An aspartate sits right next to an arginine on a helix of the target, a stress-response A/B barrel domain-containing protein from Sporothrix, so a binder meets opposite charges side by side. The rest of the site is mostly helical, with a loop at one end.

The target's sequence: MTITHVVLLQFKDSADAEGLKAGLEQFLNLTQTCVHPTTQKPYVLSMQGGKDTSIEHFQNGHTHAFVAEFATVEDLEYYVKEDPVHQAFLRDTFPLVEKITTMNFESGKL

The starting design, a 90-residue minibinder: SEEDEDVLELLQRTMKVFRQMIRFIKEVKSLKAAKRVIRMNGRQLGALIQVLLRHAKKRSRKVRRQVRREARRMRRAFRRIARRVLRRLQ

Folding the sequences together gives this model.
């Protein structure tokens, strides 16, 4: 059973379009570039994401969503807390972000 | 070995992402955007190379040399292209 990691982002109105596009494309590349510290293998099983196209207007100001999957809680914790590629990405992306909401779950555990 | 192969695969993924970075940097239209895109991709490339070099330390001499060589090539090419783009847009 995998762990699903959901990230909702509201980017600042002042964020430049080219910088935003570059950051978001790097986010999608993390499946290729984040590797486990001991095995050197990719451990981010998938990353999907994009700009909101909802029509219900319940997005609460969020502009983009990303959904990642991990095999274990330990992999997710390494990704969030320690992975140097992810940390470098966050360092450049956070200044463009107004609001962030995250959730983690295992499918079917209600 | 399998570990040598894993590091070489990471090198290939890094080189693919590096080529994408270079394409983005070359396509930027304004100086302000170029400075941001270069800083963002430079930090990312630095992190990728640091991870590559760390994993290569325990690999064969052939793998260590190849990783070091390609990391130097990517760093030099990135700096050269970044300077050229900034000069063009100023």
């Amino acid at each position: 059973m995998t762990i699903t990691h959901v990230v909702l982002l509201q980017f600042k109105d002042s964020a430049d379009a080219e910088g935003l596009k570059a950051g978001l494309e790097q986010f999608l590349n993390l499946t290729q570039t984040c590797v486990h510290p001991t095995t050197q293998k990719p451990y981010v099983l998938s990353m999907q994401g994009g700009k909101d196209t909802s029509i219900e207007h319940f997005q609460n100001g969020h502009t983009h969503a990303f959904v990642a999957e991990f095999a274990t809680v330990e992999d997710l914790e390494y990704y969030v807390k320690e992975d140097p590629v992810h940390q470098a990405f966050l360092r450049d992306t956070f200044p463009l972000v107004e609001k962030i909401t995250t959730m983690n779950f295992e499918s079917g555990k209600l | 070995s399998e570990e040598d192969e894993d590091v070489l695969e990471l090198l290939q993924r890094t080189m693919k992402v590096f080529r994408q970075m270079i394409r983005f940097i070359k396509e930027v239209k304004s100086l302000k955007a170029a400075k941001r895109v270069i800083r963002m991709n430079g930090r990312q490339l630095g992190a990728l190379i640091q991870v590559l070099l760390r994993h290569a330390k325990k690999r064969s001499r052939k793998v260590r040399r190849q990783v070091r060589r390609e990391a130097r090539r990517m760093r030099r090419a990135f700096r050269r292209i970044a300077r050229r783009v900034l000069r063009r847009l100023q």

The binder lays two helices across the site, reaching that pair, the target's D92 and R91, and the target loop from V35 to P42. All structures here are computed, and each gain or loss in binding is a prediction rather than a measurement. Each trial alters the template, the best design so far, and is compared with it.

## Trial 1: Position 6

What does D to W at position 6, in the binder's first helix, do? The calculation strongly disfavors it. The aspartate forms a salt bridge with the target's K41, whereas the uncharged tryptophan rests against neighboring Q40. The binder's E2 loses its own bridge to K41, so lost charge pairing is a likely cause.

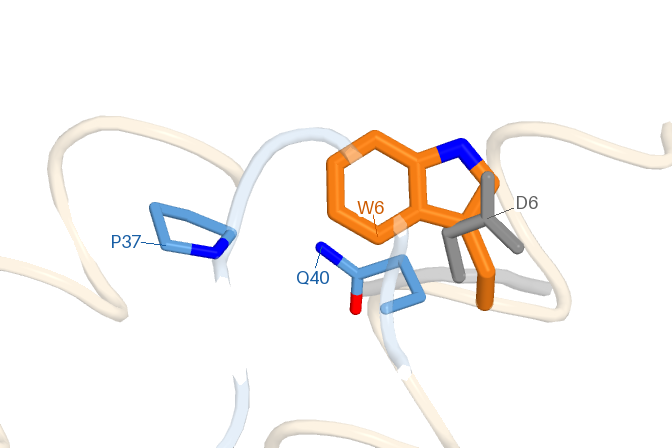
D to W at position 6, with the old binder laid onto the new pose, the old side chain gray, the new one orange and the target's P37 and Q40 blue. The close-ups each come from a single predicted structure, whose polar contacts are dashed; only those that persist from model to model count as bonds in the text.

## Trial 2: Position 51

How does V to A at position 51, in the second helix, fare? It is strongly disfavored. Valine sits against the ring of the target's P84, while alanine makes no steady contact, probably because a lone methyl group cannot reach that nonpolar surface.

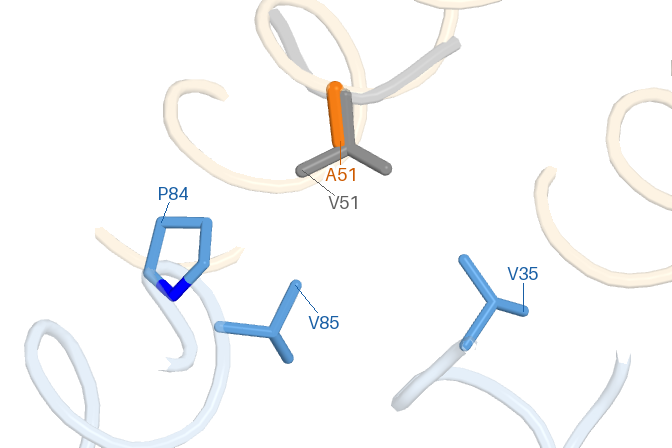
V to A at position 51, with the target's V35, P84 and V85.

## Trial 3: Position 29

What about K to Y at position 29, in the loop between those helices? This change is heavily disfavored. The lysine's backbone hydrogen bond with the target's E18 disappears, and tyrosine only grazes that residue. An aromatic ring may suit this loop poorly, though the contacts do not show why.

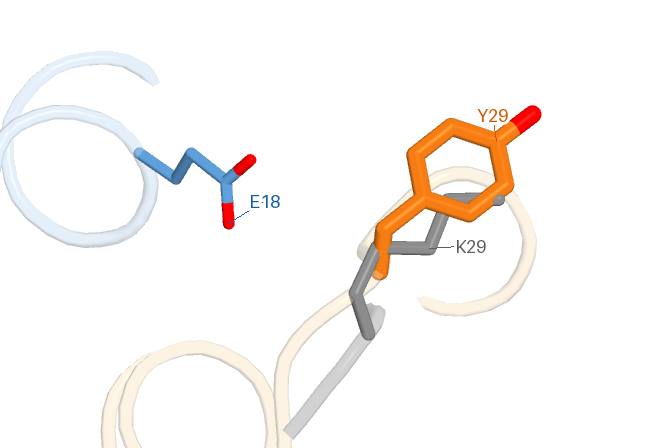
K to Y at position 29, with the target's E18.

## Trial 4: Position 29 again

And K to N at position 29? The calculation is about indifferent, and the template keeps lysine. Asparagine also gives up the hydrogen bond and hardly meets the target's E18, while the binder's V28 comes into contact with it. Losing that bond is therefore unlikely to explain the tyrosine result on its own.

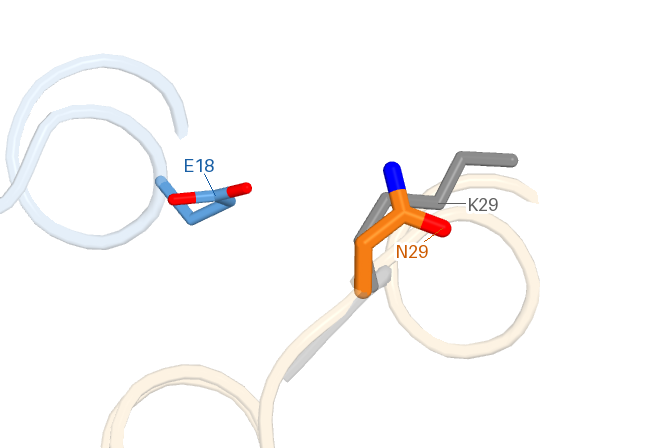
K to N at position 29, with the target's E18.

## Trial 5: Position 40

What follows from M to S at position 40, in the second helix? Serine is disfavored. Methionine spans the target's G19 and D92, but serine reaches only D92. Nearby, the binder's N41 loses its hydrogen bond to the target's Q26. A long side chain seems useful for filling the space between the target's helices.

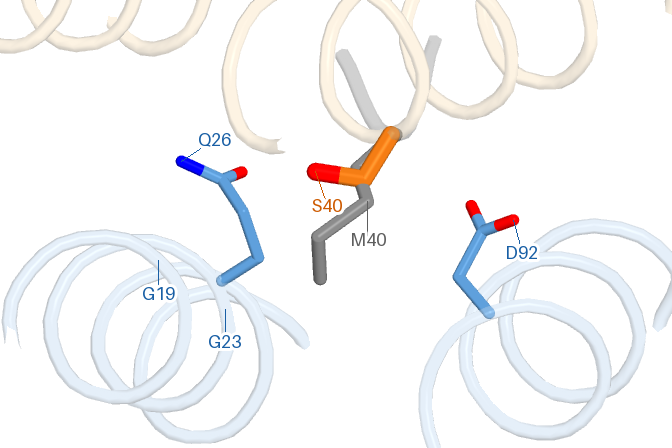
M to S at position 40, with the target's G19, G23, Q26 and D92.

## Trial 6: Position 43

Where does R to Y at position 43 lead? To a design the calculation strongly disfavors. From the second helix, arginine lies along the target's A88 and R91 and forms a salt bridge with D92, which plausibly outweighs repulsion from R91. The tyrosine variant cannot be placed reliably on the target, so its contacts are unknown.

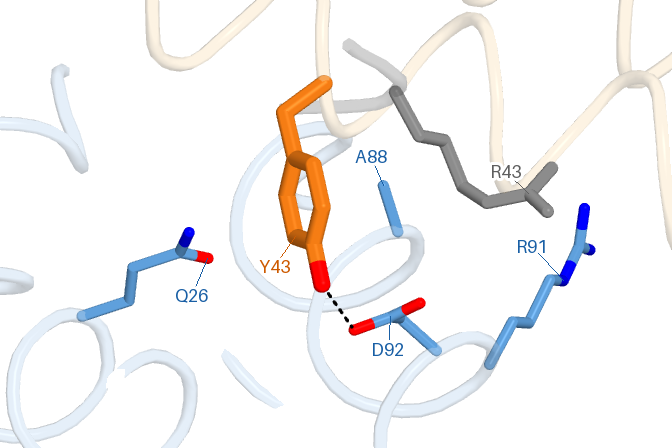
R to Y at position 43, with the target's A88, R91 and D92.

## Trial 7: Position 10

What happens with L to N at position 10, in the first helix? The change is favored, and this design becomes the template. Asparagine keeps leucine's contact with the target's V35 and adds a hydrogen bond to the backbone of Q40. Its amide probably helps by satisfying a polar group that leucine cannot. The binder's V17 also shifts from the target's N29 to T33.

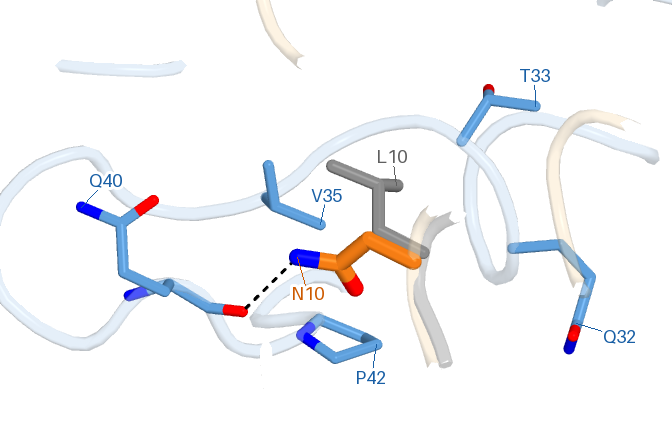
L to N at position 10, with the target's V35, Q40 and P42.

## Trial 8: Position 24

How is F to M at position 24, in the first helix, received? The calculation favors it, and methionine joins the template. Phenylalanine touches the target's E25, and methionine reaches A22 as well. The binder's M40 gains contact with the target's G19 and A22, although K29 of the binder loses its backbone bond. A flexible chain may let the helices nest more closely than a rigid ring does.

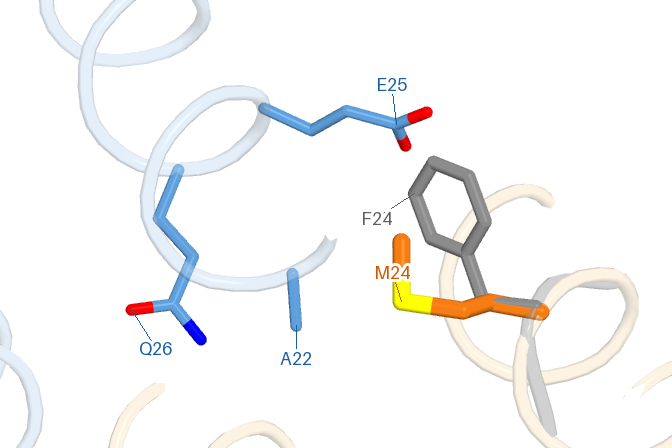
F to M at position 24, with the target's A22, E25 and Q26.

## Trial 9: Positions 7, 33 and 51

What comes of combining V to I at position 7, A to D at position 33 and V to L at position 51? The set is strongly disfavored. Isoleucine makes fuller contact with the target's Q40, and leucine reaches the target's V35 as well as P84. Aspartate keeps alanine's contact with the target's E18 but brings a negative charge close to D16. Repulsion is plausible, though no single change can be blamed.

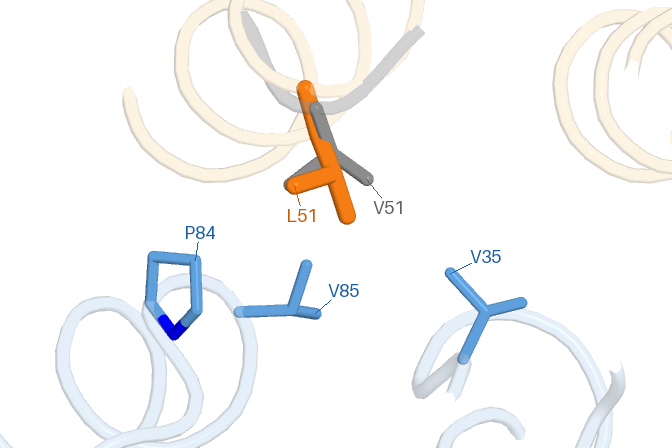
V to L at position 51, with the target's V35, P84 and V85.

## Trial 10: Position 24 again

Which way does M to Y at position 24 go? It is disfavored. Tyrosine gains a hydrogen bond to the target's E25 but gives up A22, and the binder's M40 loses the target's G19 and A22. As with phenylalanine, a ring appears to hinder the close fit.

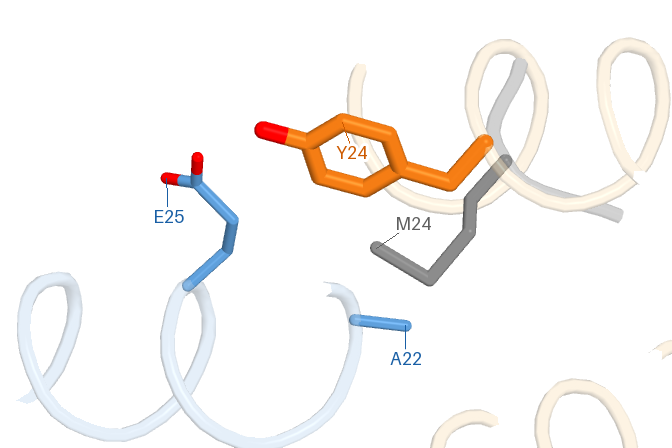
M to Y at position 24, with the target's A22 and E25.

## Trial 11: Position 2

What is the effect of E to S at position 2? It is neither favored nor disfavored, and glutamate stays. The salt bridge to the target's K41 goes, and serine finds no steady partner. Perhaps a bridge at the helix tip adds little while the binder's D6 pairs with the same lysine.

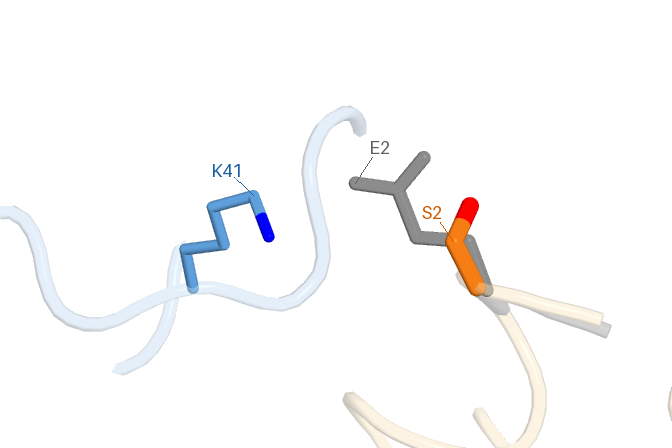
E to S at position 2, with the target's K41.

## Trial 12: Position 51 again

How about V to M at position 51? The calculation disfavors it. Both side chains touch the target's P84, so the contacts do not explain the difference. Taken with the alanine result, it suggests that compact valine is about the size this spot accepts.

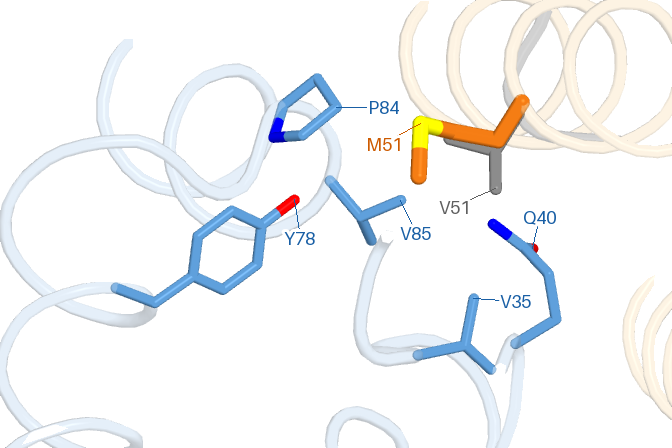
V to M at position 51, with the target's V35, Y78, P84 and V85.

## Trial 13: Positions 3, 20 and 55

What do E to Y at position 3, Q to F at position 20 and H to Q at position 55 do together? They are heavily disfavored. Position 3 still only brushes the target's Q40, and position 55 still rests on it. Phenylalanine trades glutamine's hydrogen bond to the target's N29 for contact with E25, and the binder's E2 loses its salt bridge. Those polar losses may matter, but the changes are not tested separately.

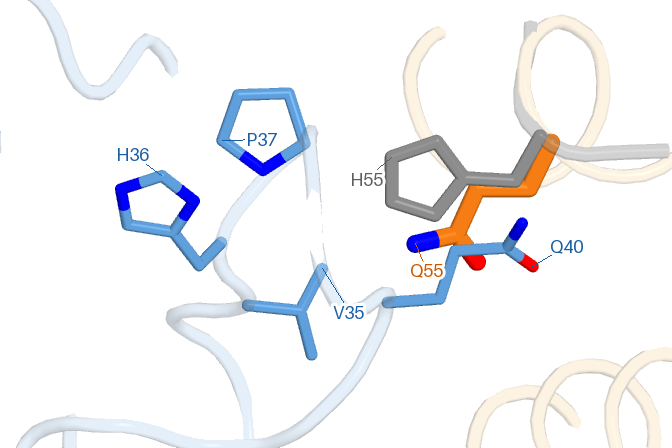
H to Q at position 55, with the target's V35, H36, P37 and Q40.

## Trial 14: Positions 10, 41 and 43

And N to K at position 10, with N to S at position 41 and R to F at position 43? The calculation strongly disfavors the combination and yields no trustworthy placement. The binder's N41 was scarcely touching the target, but N10 bonded to the target's Q40 backbone and R43 paired with its D92. The result echoes tyrosine at position 43 without isolating a cause.

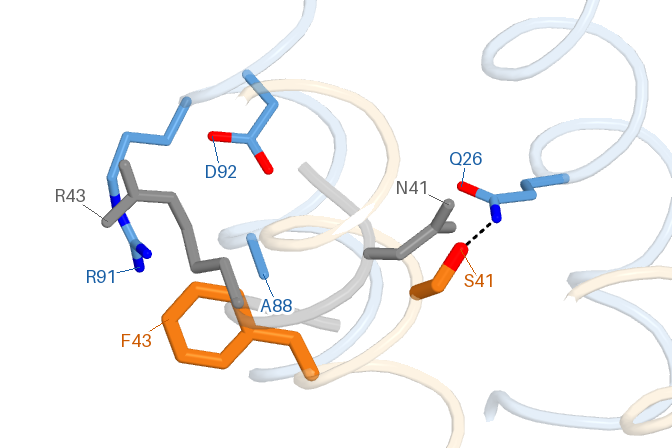
R to F at position 43 and N to S at position 41, with the target's Q26, A88, R91 and D92.

## Trial 15: Position 13

What does R to Y at position 13, in the first helix, bring? A strongly disfavored design. Arginine lies against the target's Q32 and P42. Tyrosine keeps P42, adds V35 and hydrogen bonds to the Q32 backbone, but the binder shifts. Its E2 and D6 lose their bridges to the target's K41, and its E9 takes over. The rearrangement seems to cost more than the new contacts return.

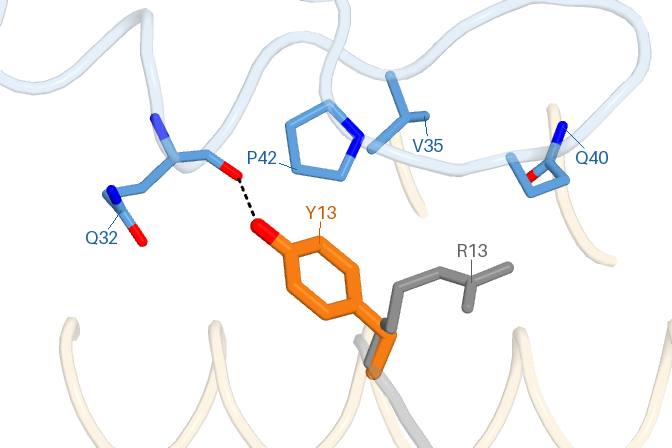
R to Y at position 13, with the old binder laid onto the new pose and the target's Q32, V35, Q40 and P42.

## Trial 16: Positions 28, 48 and 50

How do V to T at position 28, L to Q at position 48 and Q to E at position 50 fare together? They are favored, and all three enter the template. Positions 28 and 50 make no steady target contact before or after, and glutamine touches the target's T33 and V85 just as leucine does. The contacts do not explain the gain, and no one change can claim it.

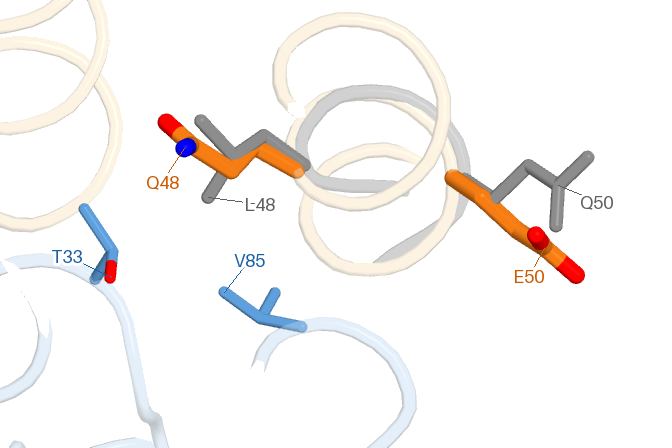
L to Q at position 48 and Q to E at position 50, with the target's T33 and V85.

## Trial 17: Position 17

What results from V to H at position 17, in the first helix? Histidine is disfavored. It keeps valine's contact with the target's T33 and adds Q32, but the binder's Q20 loses its hydrogen bond to the target's N29, and the binder's M24 leaves the target's E25. The larger ring may push its neighbors out of place.

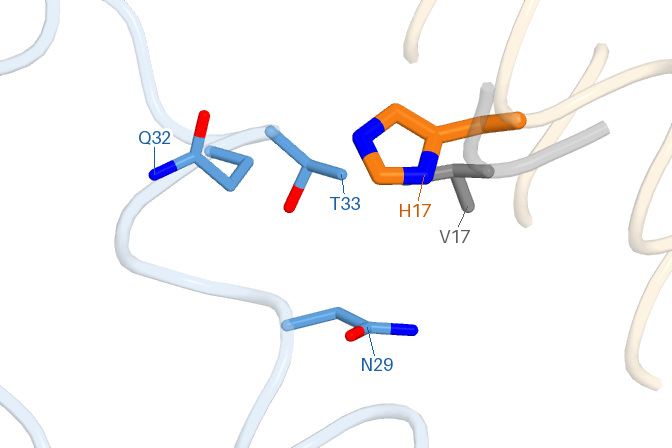
V to H at position 17, with the target's N29, Q32 and T33.

## What the target wants

The best design comes from trial 16, and the calculation strongly favors it over the start. It carries N10, M24, T28, Q48 and E50.

Its sequence: SEEDEDVLENLQRTMKVFRQMIRMIKETKSLKAAKRVIRMNGRQLGAQIEVLLRHAKKRSRKVRRQVRREARRMRRAFRRIARRVLRRLQ

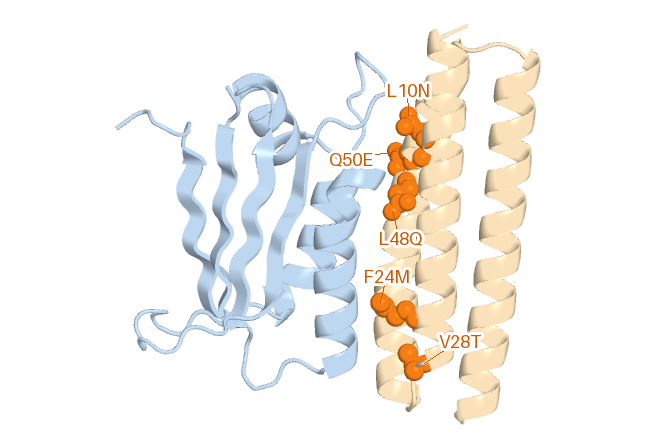
The whole final complex, with the target pale blue, the binder pale orange and the side chains that differ from the start as orange spheres.

Along the binder's first helix, the predictions favor an acidic residue at position 6 for the target's K41, a small amide at 10 for its Q40 backbone, and arginine at 13 against its Q32 and P42. They prefer compact valine at 17 and flexible methionine at 24, with glutamine at 20 bonding to the target's N29 in between.

Along the second helix, they favor a long nonpolar chain at position 40, arginine at 43 opposite the target's D92, and valine at 51, although its contact with the target's P84 is not evident in the final model. The binder's T28, Q48 and E50 are supported only as a group.

Serine at position 2 and asparagine at 29 make little predicted difference. The predictions argue against shortening the side chain at 40 or 51, against aromatic rings at 6, 13, 17, 24, 29 and 43, and, less certainly, against a negative charge beside the target's D16.